A lone histidine looks out from a helix at our binding site, beside a strand carrying three isoleucines in a row. The target is nucleoside-diphosphate kinase from a Lentimicrobiaceae bacterium, and our binder is a nanobody.

Here is the target: MRSTSDIQEDGFGYNSTMLADYDSFIIIKPKFLRYTDEIIKDLHRHDFIIIEAEEKTLTREEAETIYSCHKGKPFFDELVEYMTSGPCIGMILLSPFSDKYHATEVLLQIKSKYRKRYSIDKTRNVMHCSDSYQSALHEAETFFNQH

And here is our starting design: QVQLQESGGGLVQAGGSLTLSCAVSGLTSDDYTTGWFRQAPGKEREFVAAIITDNGPTYYTDSVKGRFTISRDNAKNTVFLQMNSLKPEDTAVYYCAAVDMDRSTYSSRGLLFDYWGQGTQVTVSS

Backbone model:
Amino acid sequence: MRSTSDIQEDGFGYNSTMLADYDSFIIIKPKFLRYTDEIIKDLHRHDFIIIEAEEKTLTREEAETIYSCHKGKPFFDELVEYMTSGPCIGMILLSPFSDKYHATEVLLQIKSKYRKRYSIDKTRNVMHCSDSYQSALHEAETFFNQH
Amino acid sequence: QVQLQESGGGLVQAGGSLTLSCAVSGLTSDDYTTGWFRQAPGKEREFVAAIITDNGPTYYTDSVKGRFTISRDNAKNTVFLQMNSLKPEDTAVYYCAAVDMDRSTYSSRGLLFDYWGQGTQVTVSS
Repeated sequence: MRSTSDIQEDGFGYNSTMLADYDSFIIIKPKFLRYTDEIIKDLHRHDFIIIEAEEKTLTREEAETIYSCHKGKPFFDELVEYMTSGPCIGMILLSPFSDKYHATEVLLQIKSKYRKRYSIDKTRNVMHCSDSYQSALHEAETFFNQH
Repeated sequence: QVQLQESGGGLVQAGGSLTLSCAVSGLTSDDYTTGWFRQAPGKEREFVAAIITDNGPTYYTDSVKGRFTISRDNAKNTVFLQMNSLKPEDTAVYYCAAVDMDRSTYSSRGLLFDYWGQGTQVTVSS
């Protein structure tokens, strides 16, 4: 019934009894699914909860939409070809942080850790993290909308 | 074994209130998240609310913020969902679920919470 893009409220952190919550979106890239449990454990250690997840192979349209900020760059076609080459896992995350940039910073640190350990190259680099709330909503709608 | 049992569902008129309860037994770890999901007829199961152990952070889907409150009775291992200002759109089977924050695993079925109750029906009439 519902994606993470509920239209009833002004967005994140509007409940005065919490510091805030924040919707984030990540993709564990093709060929890196074997690291999913390790990544989930780190997410939980930072009090992220995972409220929706799906394993699927992206269509070209979905991948082009998710990575649309890279259109026109020389690596874009290779990135889209890679992201459609096999199954990935998309996840919607909630965090307890009121500061949107703090939640993103924590996710970027986690991403950096796994990229340092397991990346093959700059395209096959373990995981994608949305870089803002607005990006997360758009990317998650694209990833999950086709069900 | 961890067991989750929901109660408190029923029929209520729009604008009314219900309290759902989830009795949790068999937890052996100190770091669980317990929460509620719901599934309306013909729809995908969706997240409603969650609480990390010992009245830690709470989480809500946007459509229920300000109307629903999740809480935990630390002494009785019971999680509550207070549902106020109910709407016909809240009609669904409500499932209690839990995940071990230290050792959960991903399932190809998309279920991130390890343990699930059998569900309790909430019907909101207009």

Numbering runs sequentially along each chain, without an antibody scheme, and every substitution is in the binder. The structures and shifts in binding are all computed, with no measurement to confirm them. Each candidate faces the best design so far, the incumbent.

## Candidate 1

We begin with A50→P and Y59→S in CDR2, plus G110→Q and L112→G in CDR3. Y59 hydrogen-bonds to the target's D47 backbone and lies against its I49, L94, S95 and P96. L112 meets target I50 and A53, while A50 and G110 only graze the surface.

I'd call this a heavy loser for predicted binding. No reliable pose emerges, plausibly because two substantial packing side chains disappear together.

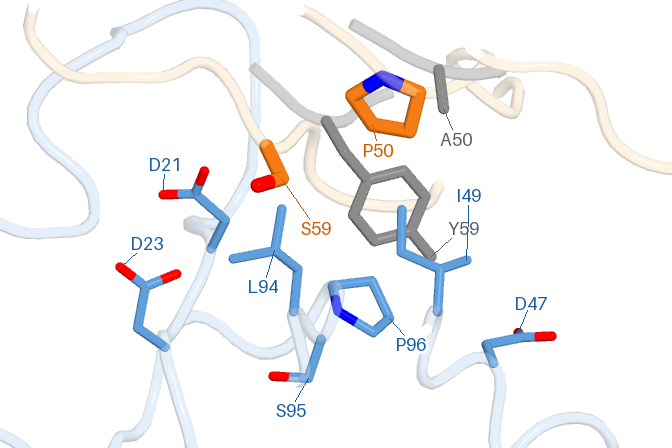
Y59→S and A50→P are overlaid on the earlier pose near target D47, I49 and L94, with old side chains gray, new ones orange and target residues blue. The close-ups each come from a single predicted structure, whose polar contacts are dashed; the text goes by what most predictions agree on, which may be fewer bonds.

## Candidate 2

Next come T58→V, D100→Q, M101→Y and G110→R. Only M101, in CDR3, has substantial contact: it rests on that histidine, target H44, and hydrogen-bonds to it through its own backbone.

If we introduce these, we expect much looser binding. The model cannot place the binder with confidence, and we cannot single out a cause.

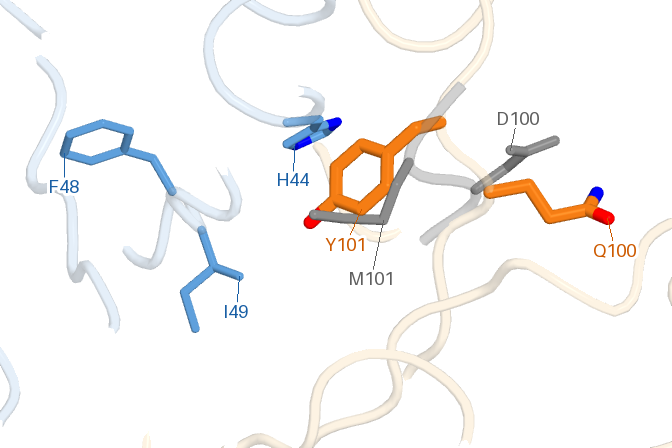
M101→Y and D100→Q are overlaid on the earlier pose near target H44, F48 and I49.

## Candidate 3

Now consider D100→G, M101→L, Y106→N and G110→I, all in CDR3. Y106 touches target T36, A53 and I89, with hydrogen bonds to D37 and the E55 backbone.

This variant will presumably bind far more weakly than the incumbent, the prediction says. It finds no convincing pose. Losing the ring may matter, but the other substitutions cloud that reading.

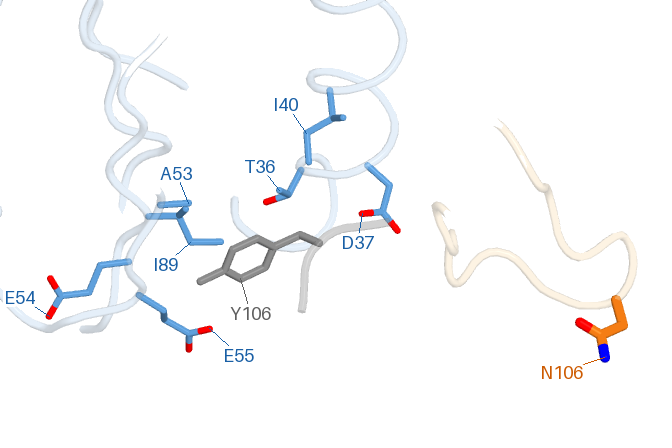
Y106→N is overlaid on the earlier pose among target T36, E55 and I89.

## Candidate 4

Take M101→L alone, changing the side chain against target H44.

I'd call it a loser for predicted binding, by a wide margin. No dependable pose remains. Leucine is also hydrophobic, so perhaps its branched shape fits the histidine less well than flexible methionine does.

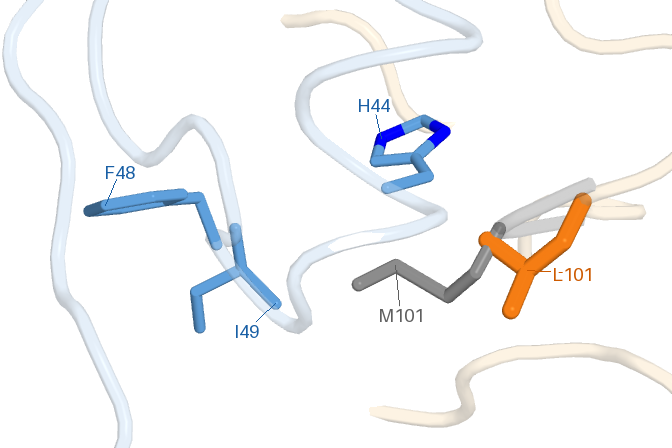
M101→L is shown beside target H44, F48 and I49.

## Candidate 5

V99→F and D100→K alter two CDR3 residues with no lasting target contact.

With this pair, the forecast is much looser binding, and the pose is unresolved. The contacts don't explain it, though added bulk and reversed charge might disturb the loop.

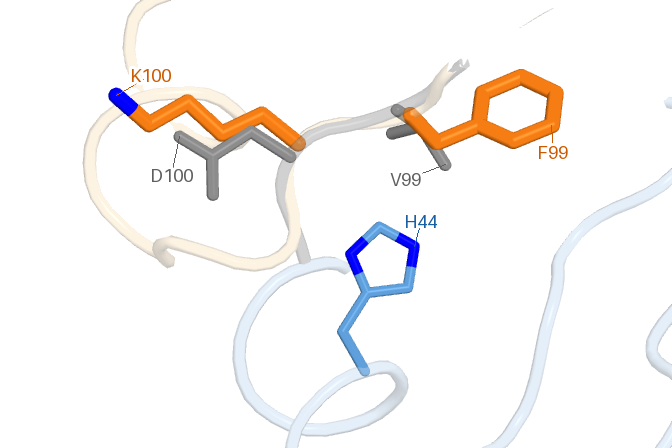
V99→F and D100→K are overlaid on the earlier pose near target H44.

## Candidate 6

Here we pair T58→R with T105→L. T58 has no regular partner, while T105, in CDR3, leans on target D37.

The variant is expected to bind far more weakly than the incumbent. Its placement is uncertain. Leucine may be a poor neighbor for aspartate, but the arginine could equally be responsible.

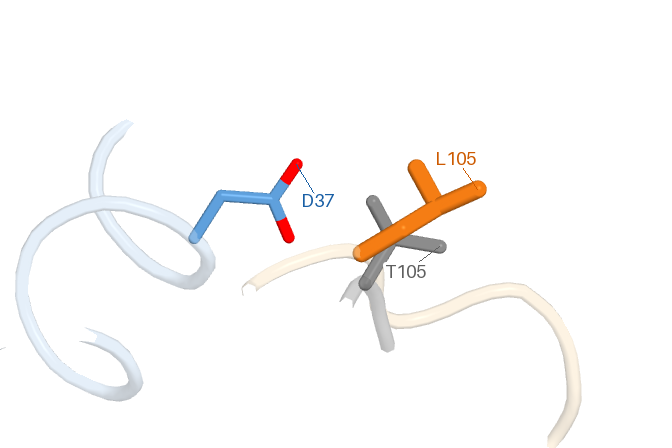
T105→L is shown beside target D37.

## Candidate 7

Now Y59→K and L112→Y. The old tyrosine spans the target's patch around I49 and L94, and the leucine sits against target I50 and A53.

I'd call this a winner for predicted binding, and both substitutions carry forward. In a shifted pose, K59 forms a salt bridge with target D23 and hydrogen-bonds to the target backbone at S95 and F97. Y112 meets target H44 and I50 and pairs backbones with I51. Either substitution could supply the gain.

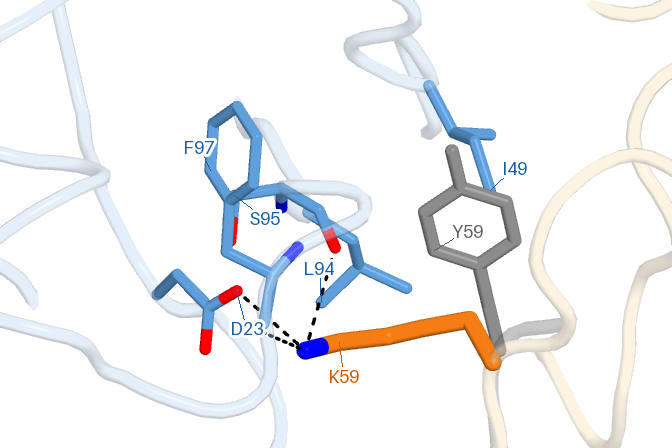
Y59→K is shown near target D23, S95 and F97, with the old binder overlaid on the new pose.

## Candidate 8

Next are P57→M, K59→H, M101→T and R109→H. P57 and M101 touch target P96 and H44, respectively, while K59 and R109 form salt bridges with target D23 and E54.

Introduce these, and modelled binding becomes much looser, with no trustworthy pose. Histidine is mostly uncharged, so weakening both salt bridges is one possible cause.

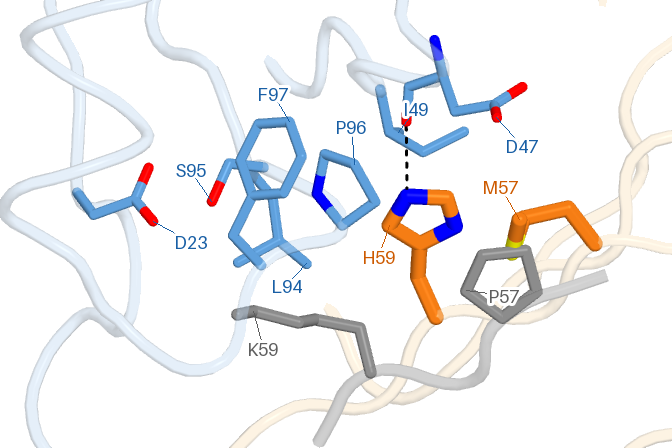
K59→H and P57→M are shown near target D23, D47 and P96.

## Candidate 9

D31→R reverses a charge in CDR1, where the aspartate has no consistent target contact.

This variant is predicted to bind more strongly than the incumbent, and it takes over. R31 makes a salt bridge with target D47 and a hydrogen bond to the target's H44 backbone. A long, positive side chain apparently reaches partners that a short acid cannot use.

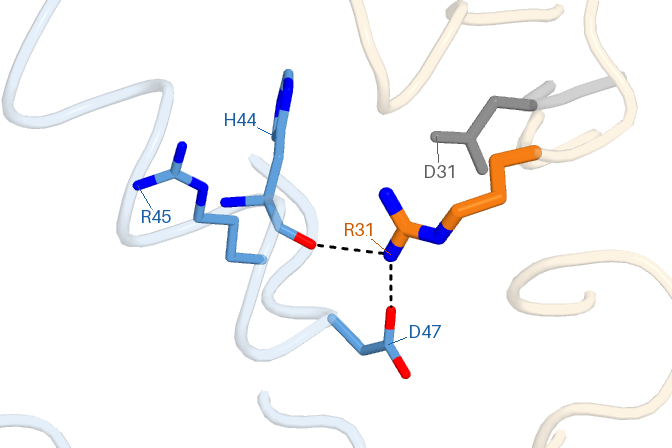
D31→R is shown beside target H44, R45 and D47.

## Candidate 10

Consider T33→E, T53→V, M101→G and Y112→L. T33 rests on target I49, and T53 brushes target D47. M101 now touches target H44 and D47, and Y112 covers target I40 and I50.

I'd call the set a big loser for computed binding. No clear pose survives. A charge beside isoleucine and the loss of methionine's packing are both plausible costs.

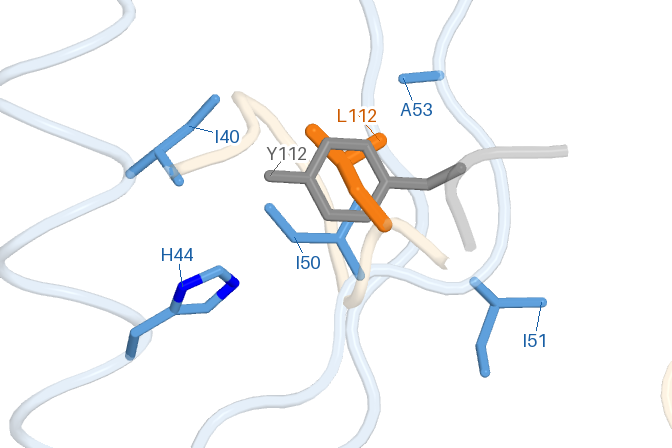
Y112→L is overlaid on the earlier pose near target I40, I50 and I51.

## Candidate 11

R103→F, S104→Q, T105→R and Y106→I rewrite a CDR3 stretch that follows the target's helix past D37, K41 and H44, with Y106 also reaching target E55.

If we make these substitutions, we expect far looser binding. F103 and R105 hold no contacts, and Q104 only skims the helix. I106 finds target I40, A53 and M91 but makes no hydrogen bonds. The loop probably loses too many attachments at once.

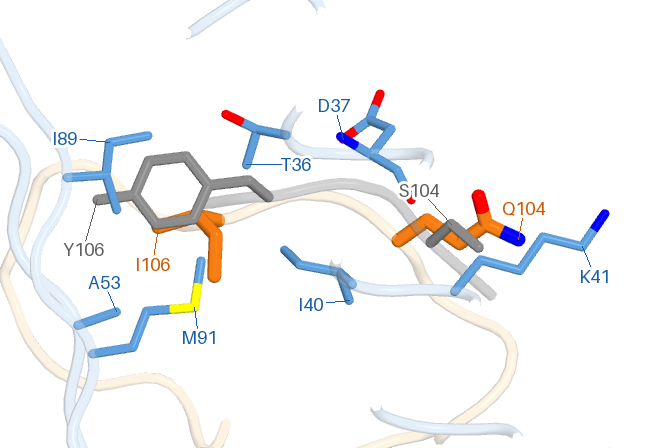
Y106→I and S104→Q are shown near target D37, I40, A53 and M91.

## Candidate 12

Now K59→R, M101→F, R109→M and G110→A. K59 bonds to the target's S95 and F97 backbones, M101 lies on target H44 and D47, and R109 grazes target A53, whose backbone pairs with G110.

Predicted binding falls far below the incumbent's. The pose moves, and although R59 forms a salt bridge with target D23, F101 keeps only target H44. Binder R103 and S104 also release the helix, which may outweigh the bridge.

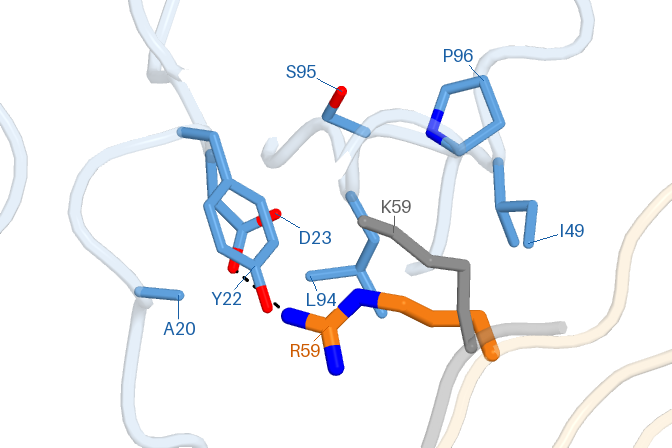
K59→R is shown near target D23, I49 and L94.

## Candidate 13

K59→G removes the side chain that touches target L94 and bonds to the neighboring loop.

I'd call this a loser for predicted binding. The binder shifts, and glycine merely brushes target I49 and L94. This position seems to need a side chain that reaches the surface.

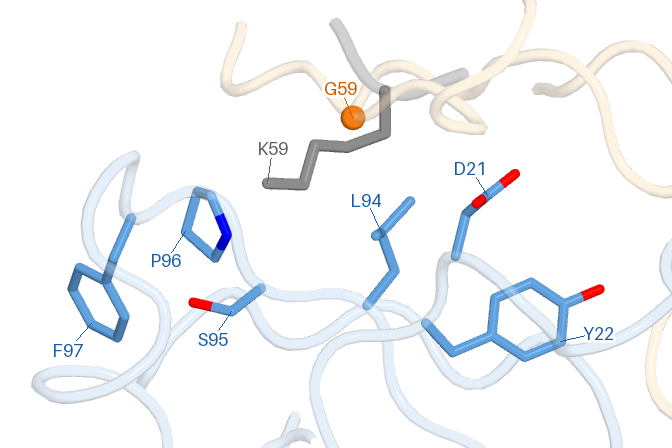
K59→G is shown near target L94, S95 and F97.

## Candidate 14

Y106→Q comes with S108→E. Y106 nestles among target T36, A53, E55 and I89, while S108 just reaches target E55.

With these, we expect roughly steady binding, so the incumbent stays. Q106 makes only glancing contacts, and E108 has no stable partner. Binder K59 picks up target P96, but the contacts don't really explain why losing the ring costs so little.

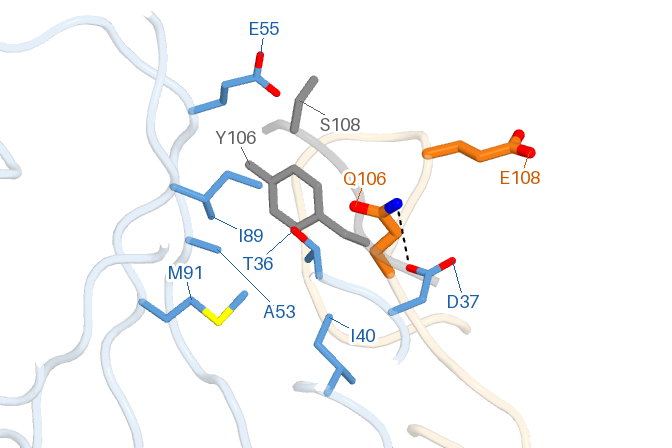
Y106→Q and S108→E are shown near target T36, D37 and E55.

## Candidate 15

Take I52→R, V99→S, M101→Q and S104→R. I52, in CDR2, touches target D47, I49 and P96. M101 meets target H44 and D47, S104 meets target K41, and V99 has no steady partner.

The variant is expected to bind much more weakly than the incumbent. R52 and R104 form salt bridges with target D47 and D37, and Q101 hydrogen-bonds to target H44. But the pose shifts and binder R31 loses both its interactions, perhaps because two arginines compete for one aspartate.

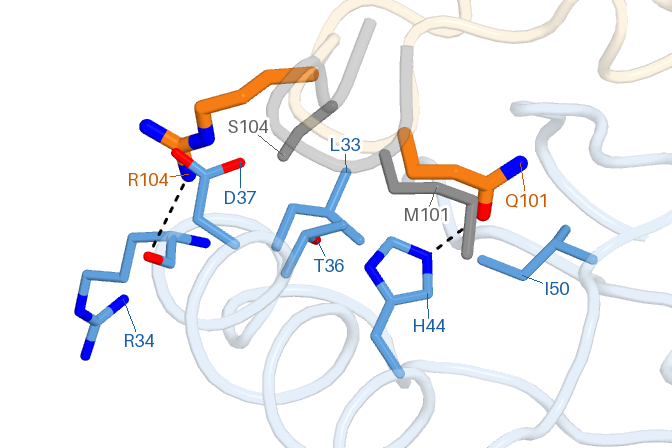
M101→Q and S104→R are shown near target D37 and H44, with the old binder overlaid on the new pose.

## Candidate 16

Here are T33→V, K59→Y, S104→T and S107→P. T33 touches target I49, K59 holds the target's loop at S95 and F97, S104 meets target K41, and S107 has no lasting contact.

I'd call this a winner for predicted binding, and we keep all four. The pose shifts, and Y59 regains its original contacts. V33 stays on target I49, T104 spans target D37 and K41, and P107 reaches target A53. Binder Y106 and S108 gain hydrogen bonds to target E55. Valine may suit the isoleucine better, and proline may steady CDR3, but no substitution is tested alone.

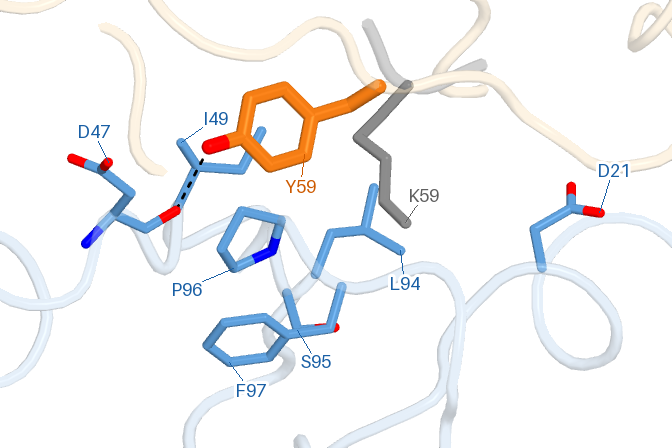
K59→Y is shown among target D47, I49, L94 and P96.

## What this target wants

Candidate 16 is our best design, predicted to bind far better than the start. It carries D31→R, T33→V, S104→T, S107→P and L112→Y.

Its sequence is: QVQLQESGGGLVQAGGSLTLSCAVSGLTSDRYVTGWFRQAPGKEREFVAAIITDNGPTYYTDSVKGRFTISRDNAKNTVFLQMNSLKPEDTAVYYCAAVDMDRTTYPSRGLYFDYWGQGTQVTVSS

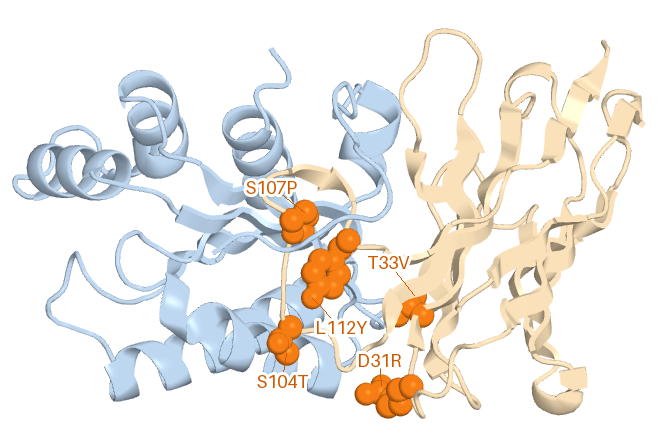
The final complex shows the target in pale blue and the binder in pale orange, with side chains that differ from the start as orange spheres.

The predictions favor arginine at binder position 31, facing target D47, the one gain we can assign to a single substitution. They favor hydrophobic cover for target I49, I51 and L94, supplied here by binder V33, F47, I52 and Y59. Position 59 appears to need reach: tyrosine and lysine both feature in improved designs, while glycine sets the design back.

In CDR3, the favored design keeps methionine at 101 against target H44, with compact T104 and P107 nearby and aromatic Y112 on target I50. The backbones of binder S108, G110 and Y112 pair with the target's strand at E55, A53 and I51. Binder Y106 packs broadly, though glutamine is tolerated there alongside S108→E.

The predictions argue against leucine at 101, and every combination replacing that methionine also fares badly. So do those altering binder V99, D100 or G110, although their individual effects remain unknown. Above all, be wary of gaining a salt bridge at the expense of contacts already in place.